The binder covers a patch of a bacterial lipoyl-binding domain-containing protein where strands, loops and helical turns meet. Aromatic and aliphatic side chains share this surface with acidic residues and exposed backbone groups.

Target sequence: MGEFLEAAFEKFIFKVKVGYLYSREEFWADIQGSVATVGLTDFLQKSRGDVAFLETVEPGLEVKRGDEIGKIETIKATFGIMAPVSGKVVEVNPEMDASPYLINHDPYGGGWIYRIQLIDPEADKGQLLQASQYFELMKNKIAQEAKKLYG

Starting binder, a 92-residue minibinder: QSVLERLFEEVPESDRKSRQYLSMIRYNLDRVRHYAEDEEHEEIKRDVEELIARVLAQYPDLAEALFEVLKEAHELFEEAKARGELRRALEQ

A model of the two together, with the target as the first chain:
Amino acid sequence: MGEFLEAAFEKFIFKVKVGYLYSREEFWADIQGSVATVGLTDFLQKSRGDVAFLETVEPGLEVKRGDEIGKIETIKATFGIMAPVSGKVVEVNPEMDASPYLINHDPYGGGWIYRIQLIDPEADKGQLLQASQYFELMKNKIAQEAKKLYG
Amino acid sequence: QSVLERLFEEVPESDRKSRQYLSMIRYNLDRVRHYAEDEEHEEIKRDVEELIARVLAQYPDLAEALFEVLKEAHELFEEAKARGELRRALEQ
């Protein structure tokens, strides 16, 4: 099995990393023991455009799934980073200060934003989508966008 | 030391937003250097121009340096366009 699920639309290829978990707000979580690494999906970052500014919260903040835990400004829009898990922020990616473009260039790797010490990892896993489930949601969104452009 | 690198010295470290705009200008210019195709260069060019405008709005005293960055960026975009045209001509 490959590391990614892929779907194409026009000249773009949208990837979903196998083994990560996903929120419906299109943020991924890589849960290893009781710590989650969090970032934007490839589809979300491509849909919103290149990062111009990233506003993060500080380590130590306690967050609940669904909370806005940061903001991203692109040329086109500003949108919130929505927590896919509940816990305590223990790290903000130190590369984000100088290199927020990693969110666009390497969304599932170097583009990670937060590490969160989880309160209840099994509860979080139960609320998140598997890669294949998110992939189907993503393909439905692509189909809706295609109808708007060509329908 | 490029004009863009000198601009990082002029923008206070406390202004994280403007410094991130400069970082994104640098990143986008590097992307253009790696592209042979024209299709994405116009969007990148407009994005770079907008980022420069945002820094200029916050630091009008840096206008001369920002316009030099813009001039260098436009030269880079023309150079990248020419490479793409040559490559396509050779593929005939």
């Amino acid at each position: 099995m490959g590391e990614f699920l892929e779907a194409a639309f026009e000249k773009f290829i949208f990837k979903v990393k196998v083994g990560y978990l996903y929120s419906r707000e299109e943020f991924w979580a890589d849960i290893q023991g009781s710590v989650a690494t969090v970032g934007l999906t490839d589809f979300l970052q491509k849909s919103r455009g290149d990062v111009a500014f990233l506003e993060t919260v500080e380590p130590g903040l306690e967050v609940k799934r669904g909370d806005e835990i940061g903001k991203i400004e692109t040329i086109k829009a500003t949108f919130g980073i929505m927590a896919p898990v509940s816990g305590k922020v223990v790290e903000v990616n130190p590369e984000m200060d100088a290199s927020p473009y990693l969110i666009n260039h390497d969304p599932y790797g170097g583009g990670w934003i937060y590490r969160i010490q989880l309160i209840d990892p099994e509860a979080d896993k139960g609320q998140l989508l598997q890669a294949s489930q998110y992939f189907e949601l993503m393909k439905n969104k692509i189909a809706q966008e295609a109808k708007k452009l060509y329908g | 030391q490029s004009v863009l690198e000198r601009l990082f010295e002029e923008v206070p470290e406390s202004d994280r937003k403007s410094r991130q705009y400069l970082s994104m200008i640098r990143y986008n210019l590097d992307r253009v250097r790696h592209y042979a195709e024209d299709e994405e260069h116009e969007e990148i060019k407009r994005d770079v121009e907008e980022l420069i405008a945002r820094v200029l709005a916050q630091y009008p005293d840096l206008a001369e340096a920002l316009f030099e960055v813009l001039k260098e960026a436009h030269e880079l975009f023309e150079e990248a366009k020419a490479r793409g045209e040559l490559r396509r001509a050779l593929e005939q």

The binder's helix 2 lies across target F53, P100 and Y101, while helix 3 rests against target I75. All structures and binding effects here are computed, not measured. Each design is compared with the parent, the best design so far.

## Design 1: Y27->L

Verdict on Y27->L? Strongly detrimental, by prediction. Binder Y27, on helix 2, lies against target Y101. With leucine there, no reliable binding arrangement emerges, suggesting that a smaller, branched side chain cannot replace the broad tyrosine ring. The parent stays.

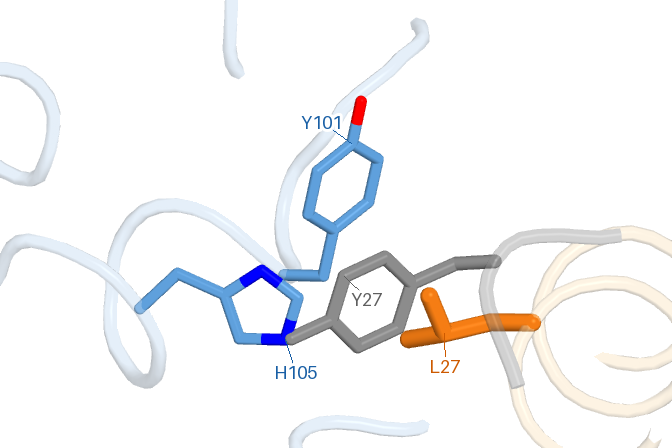
Y27->L near target Y101 and H105, with the old side chain gray, the new one orange and target residues blue. These views use one predicted model apiece and draw its polar contacts as dashes; the text goes by what most predictions agree on, which may be fewer bonds.

## Design 2: R16->Y

Would R16->Y be a step backward for this binder? Yes, predicted binding worsens sharply. Binder R16, on helix 2, forms a salt bridge with target D97. Neutral tyrosine cannot supply that charge pairing, which may be why the variant cannot be placed with confidence. R16 is kept.

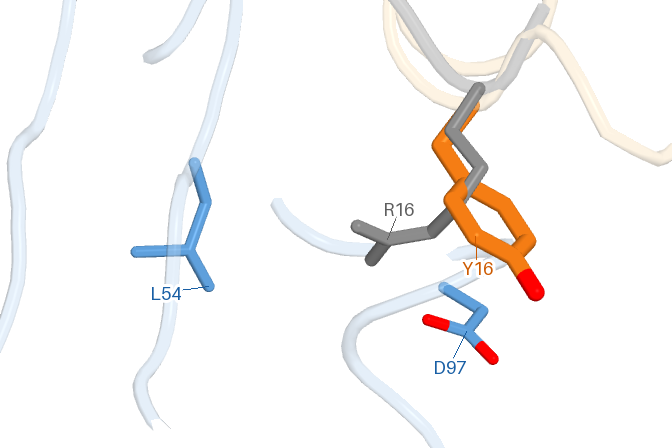
R16->Y beside target L54 and D97.

## Design 3: Y21->H

Is Y21->H likely to hurt the interaction with the target? No, it is predicted to help. On helix 2, tyrosine touches target A52 and hydrogen-bonds to target E73. Histidine still touches A52 but bonds to its backbone, which the smaller ring may be better placed to reach. Elsewhere, binder R16 gains a hydrogen bond to the target's L54 backbone, and binder R54 loses its salt bridge to E73. This design becomes the parent.

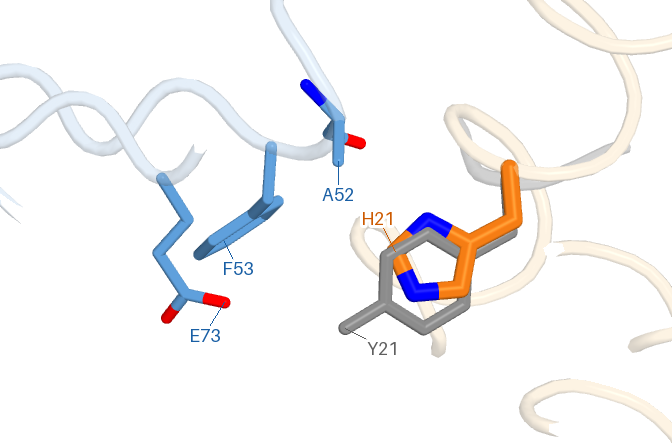
Y21->H with target A52, F53 and E73.

## Design 4: N28->G

Verdict on N28->G? Beneficial, as modelled. This helix 2 asparagine only grazes target D50, and glycine makes no lasting contact. Removing the side chain might ease the fit, but the contacts do not explain the gain. G28 is carried forward.

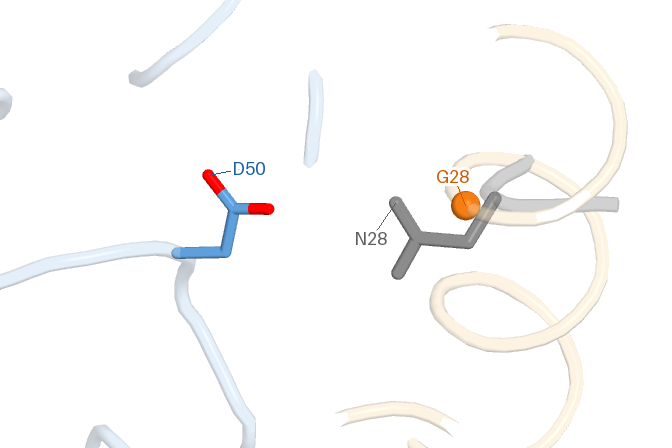
N28->G near target D50.

## Design 5: Y27->Q

Would Y27->Q set the binder back? Yes, predicted binding is much worse. In the parent, Y27 rests against target Y101 and H105, whereas the glutamine variant finds no convincing placement. A flexible polar side chain apparently replaces the ring no better than leucine does. Y27 stays.

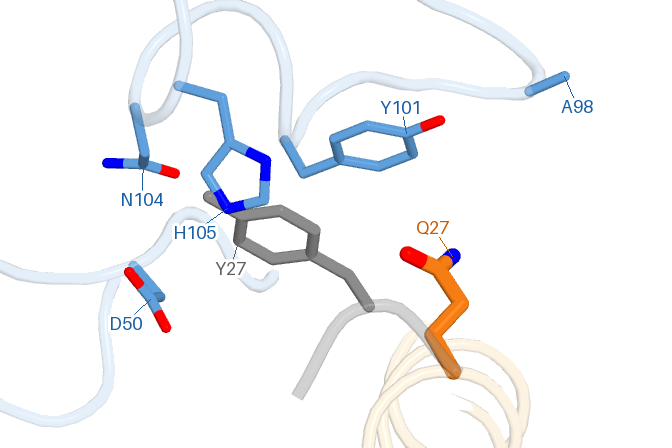
Y27->Q with target residues including Y101, N104 and H105.

## Design 6: Q20->V + Y27->L

Is Q20->V + Y27->L likely to hurt the interaction? Yes, the predicted harm is severe. Binder Q20, on helix 2, sits against target F53 and P100 and hydrogen-bonds to the target backbone at L54 and D97. Valine's side chain cannot make such bonds, and the Y27 ring is gone too. No dependable complex emerges, but Y27->L alone is already very damaging in an earlier parent, so valine's share is unknown. Neither mutation is kept.

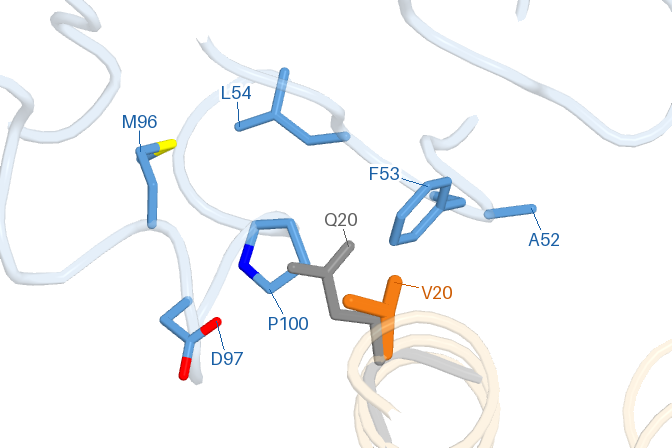
Q20->V, with the variant laid onto the earlier design's pose, near target F53, L54, D97 and P100.

## Design 7: S23->V + D47->E

Verdict on S23->V + D47->E? Detrimental, by prediction. On helix 2, serine's hydrogen bond to the target's A98 backbone gives way to valine packing against target A98 and Y101. On helix 3, glutamate, like aspartate, touches target I75 and sits near the like-charged target D50. The lost hydrogen bond is a plausible cause, though the two effects cannot be separated. Both mutations are dropped.

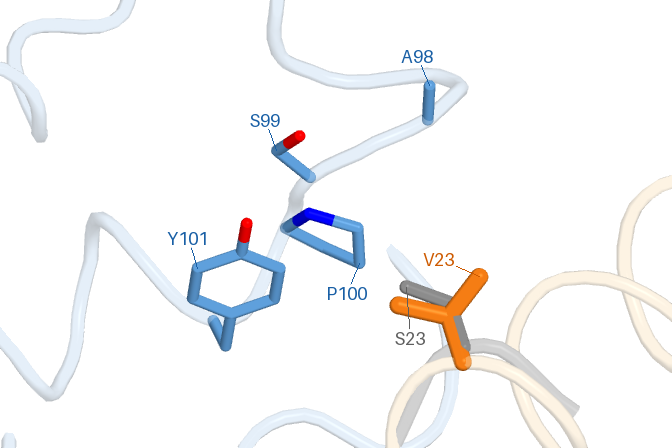
S23->V beside target A98, S99, P100 and Y101.

## Design 8: E50->A

Would E50->A be a step backward? No, in the prediction it is more like standing still. Both glutamate and alanine at this helix 3 position contact target I75, so the acidic tip seems to add little against that hydrophobic residue. The parent keeps E50.

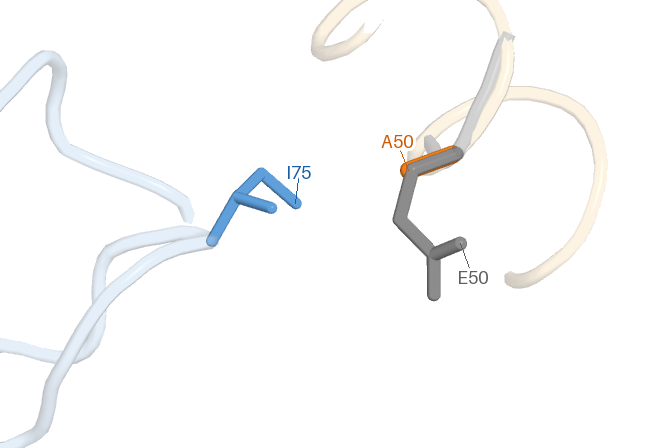
E50->A next to target I75.

## Design 9: K17->R + E40->M

Is K17->R + E40->M likely to weaken the interaction? No, it is expected to help. On helix 2, arginine preserves lysine's packing against target F53 and its salt bridge to target E73. On helix 3, methionine only brushes target F12, as glutamate does. Arginine's flat, charged end may suit a ring beside an acid, and methionine may suit a nonpolar neighbour, but the similar contacts leave the cause open. Both mutations join the parent.

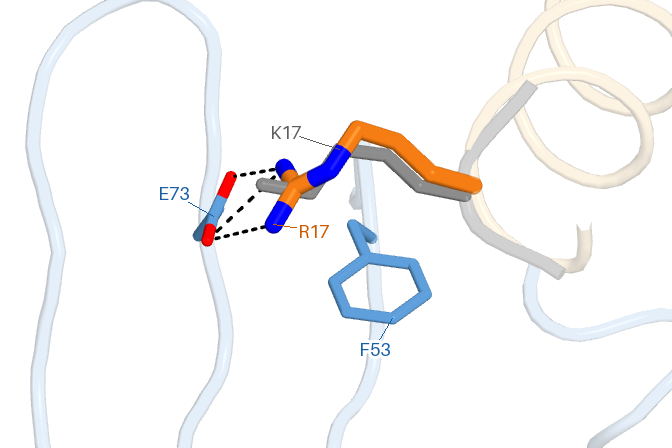
K17->R with target F53 and E73.

## Design 10: D38->P

Verdict on D38->P? Beneficial, as computed. Neither residue makes sustained contact with the target, so direct contacts offer no explanation. Proline restricts the backbone and might steady this early part of helix 3. P38 is carried forward.

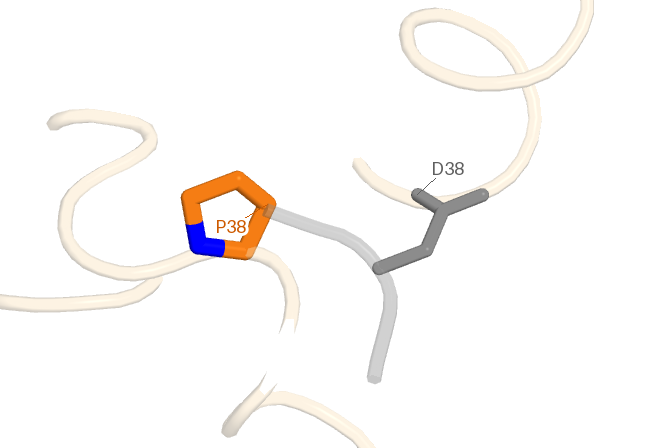
D38->P, with the old binder laid onto the new pose and no target residue close enough to draw.

## Design 11: R16->E

Would R16->E be a step backward? Yes, modelled binding worsens greatly. Arginine touches target F53, bonds to the target's L54 backbone and pairs with target D97. Glutamate gives these up and puts a negative charge beside D97, while binder Q20 loses its bond to that residue's backbone. Together with the tyrosine result, this suggests a need for a long, positive side chain. R16 remains.

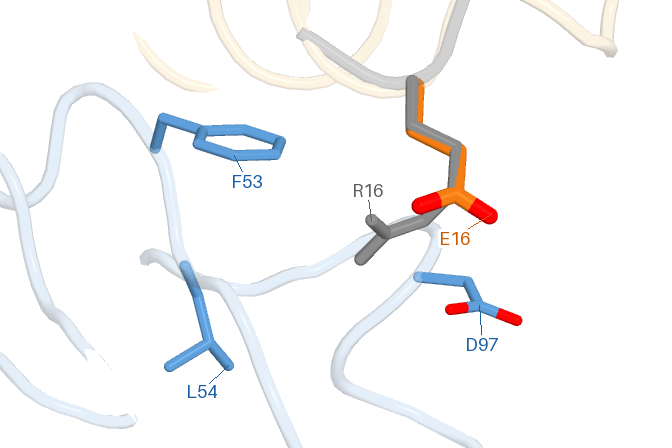
R16->E near target F53, L54 and D97.

## Design 12: Y27->F + R31->L

Is Y27->F + R31->L likely to hurt binding? Yes, it is predicted to hurt badly, leaving no trustworthy arrangement. Phenylalanine retains the ring that meets target Y101 and H105 in the parent but lacks the hydroxyl. Leucine removes the charge with which binder R31, also on helix 2, pairs with target D50. Either loss, or both, could be responsible. The parent is unchanged.

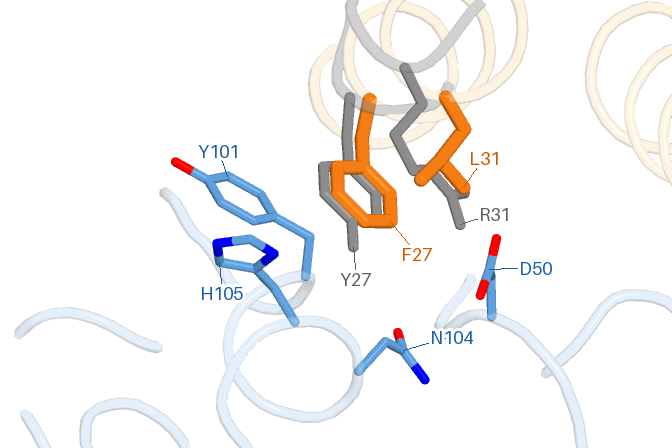
Y27->F + R31->L with target D50, Y101, N104 and H105.

## Design 13: R54->K

Verdict on R54->K? About neutral, by prediction. In this parent, R54 on helix 3 only skims target A52 and I75, and lysine just grazes I75. Swapping positive side chains at such a marginal contact probably disturbs little. R54 stays.

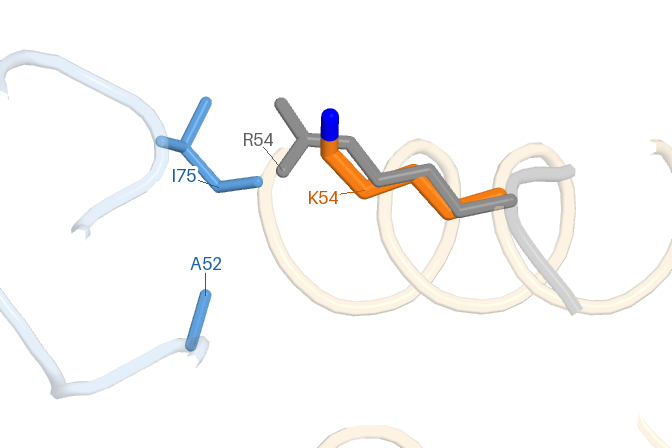
R54->K near target A52 and I75.

## Design 14: M24->R

Would M24->R cost the binder ground? Yes, predicted binding falls steeply. Binder M24, on helix 2, nestles among target D50, V51, P100 and Y101. Arginine gains a salt bridge to D50 but loses the other partners, and binder L51 loses contact with target A52. The charge pair apparently cannot repay the lost hydrophobic packing. M24 is kept.

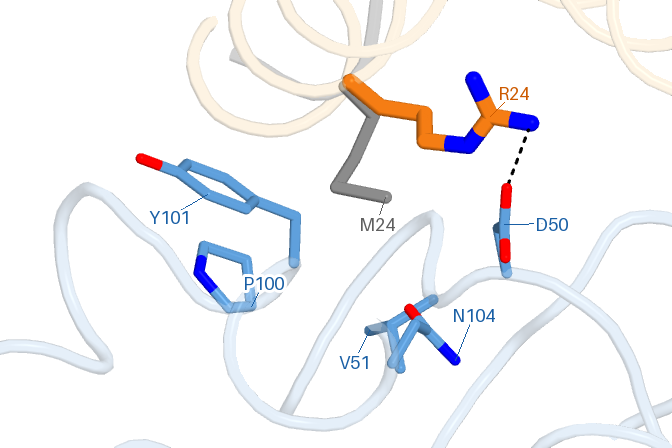
M24->R among target D50, V51, P100, Y101 and N104.

## Design 15: R31->T

Is R31->T likely to hurt the interaction? Yes, the computed loss is large. Arginine's salt bridge to target D50 disappears, and the short, neutral threonine keeps no regular contact. This single mutation suggests that reach and positive charge matter here. R31 is retained.

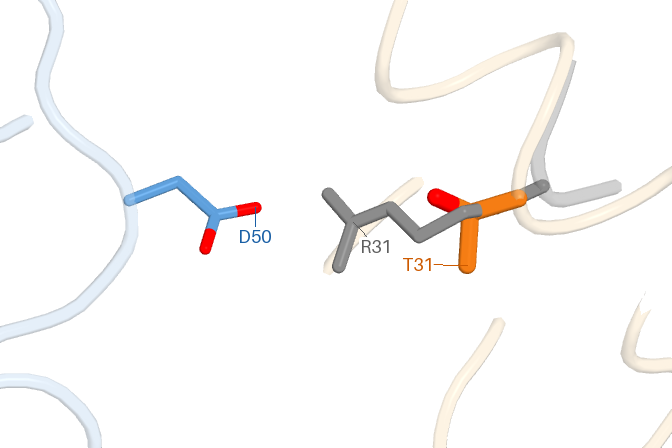
R31->T near target D50.

## What this target wants

Design 10 is the best overall, with predicted binding far better than the start. It carries K17->R + Y21->H + N28->G + D38->P + E40->M.

Final sequence: QSVLERLFEEVPESDRRSRQHLSMIRYGLDRVRHYAEPEMHEEIKRDVEELIARVLAQYPDLAEALFEVLKEAHELFEEAKARGELRRALEQ

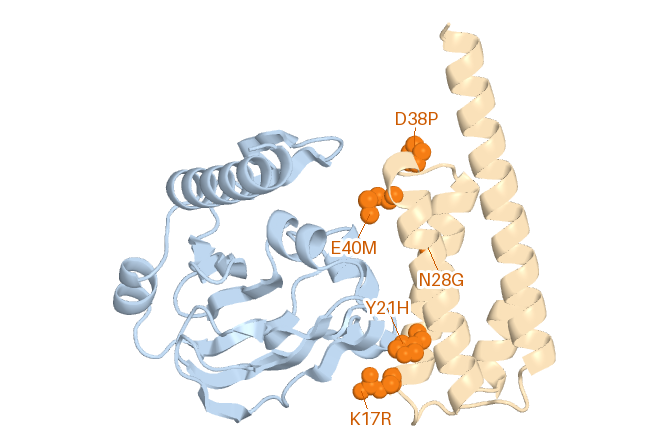
The final complex, with the target pale blue, the binder pale orange and side chains that differ from the start as orange spheres.

The predictions favor an interface carried by helix 2. Long, positive side chains at binder positions 16, 17 and 31 pair with target D97, E73 and D50, respectively. Between them, hydrophobic M24 covers target V51, P100 and Y101, while Y27 meets target Y101 and H105. The binder's polar Q20, H21 and S23 hydrogen-bond to exposed target backbone.

Helix 3 adds support: binder M40 rests on target F12, L51 contacts target A52 and I75, and E43 pairs with target K76. Binder positions 50 and 54 tolerate the mutations tried, while G28 and P38 are favored without steady target contact.

The predictions argue against removing the positive charge at binder position 16 or 31, replacing the ring at 27 with leucine or glutamine, or trading hydrophobic packing at 24 for a salt bridge.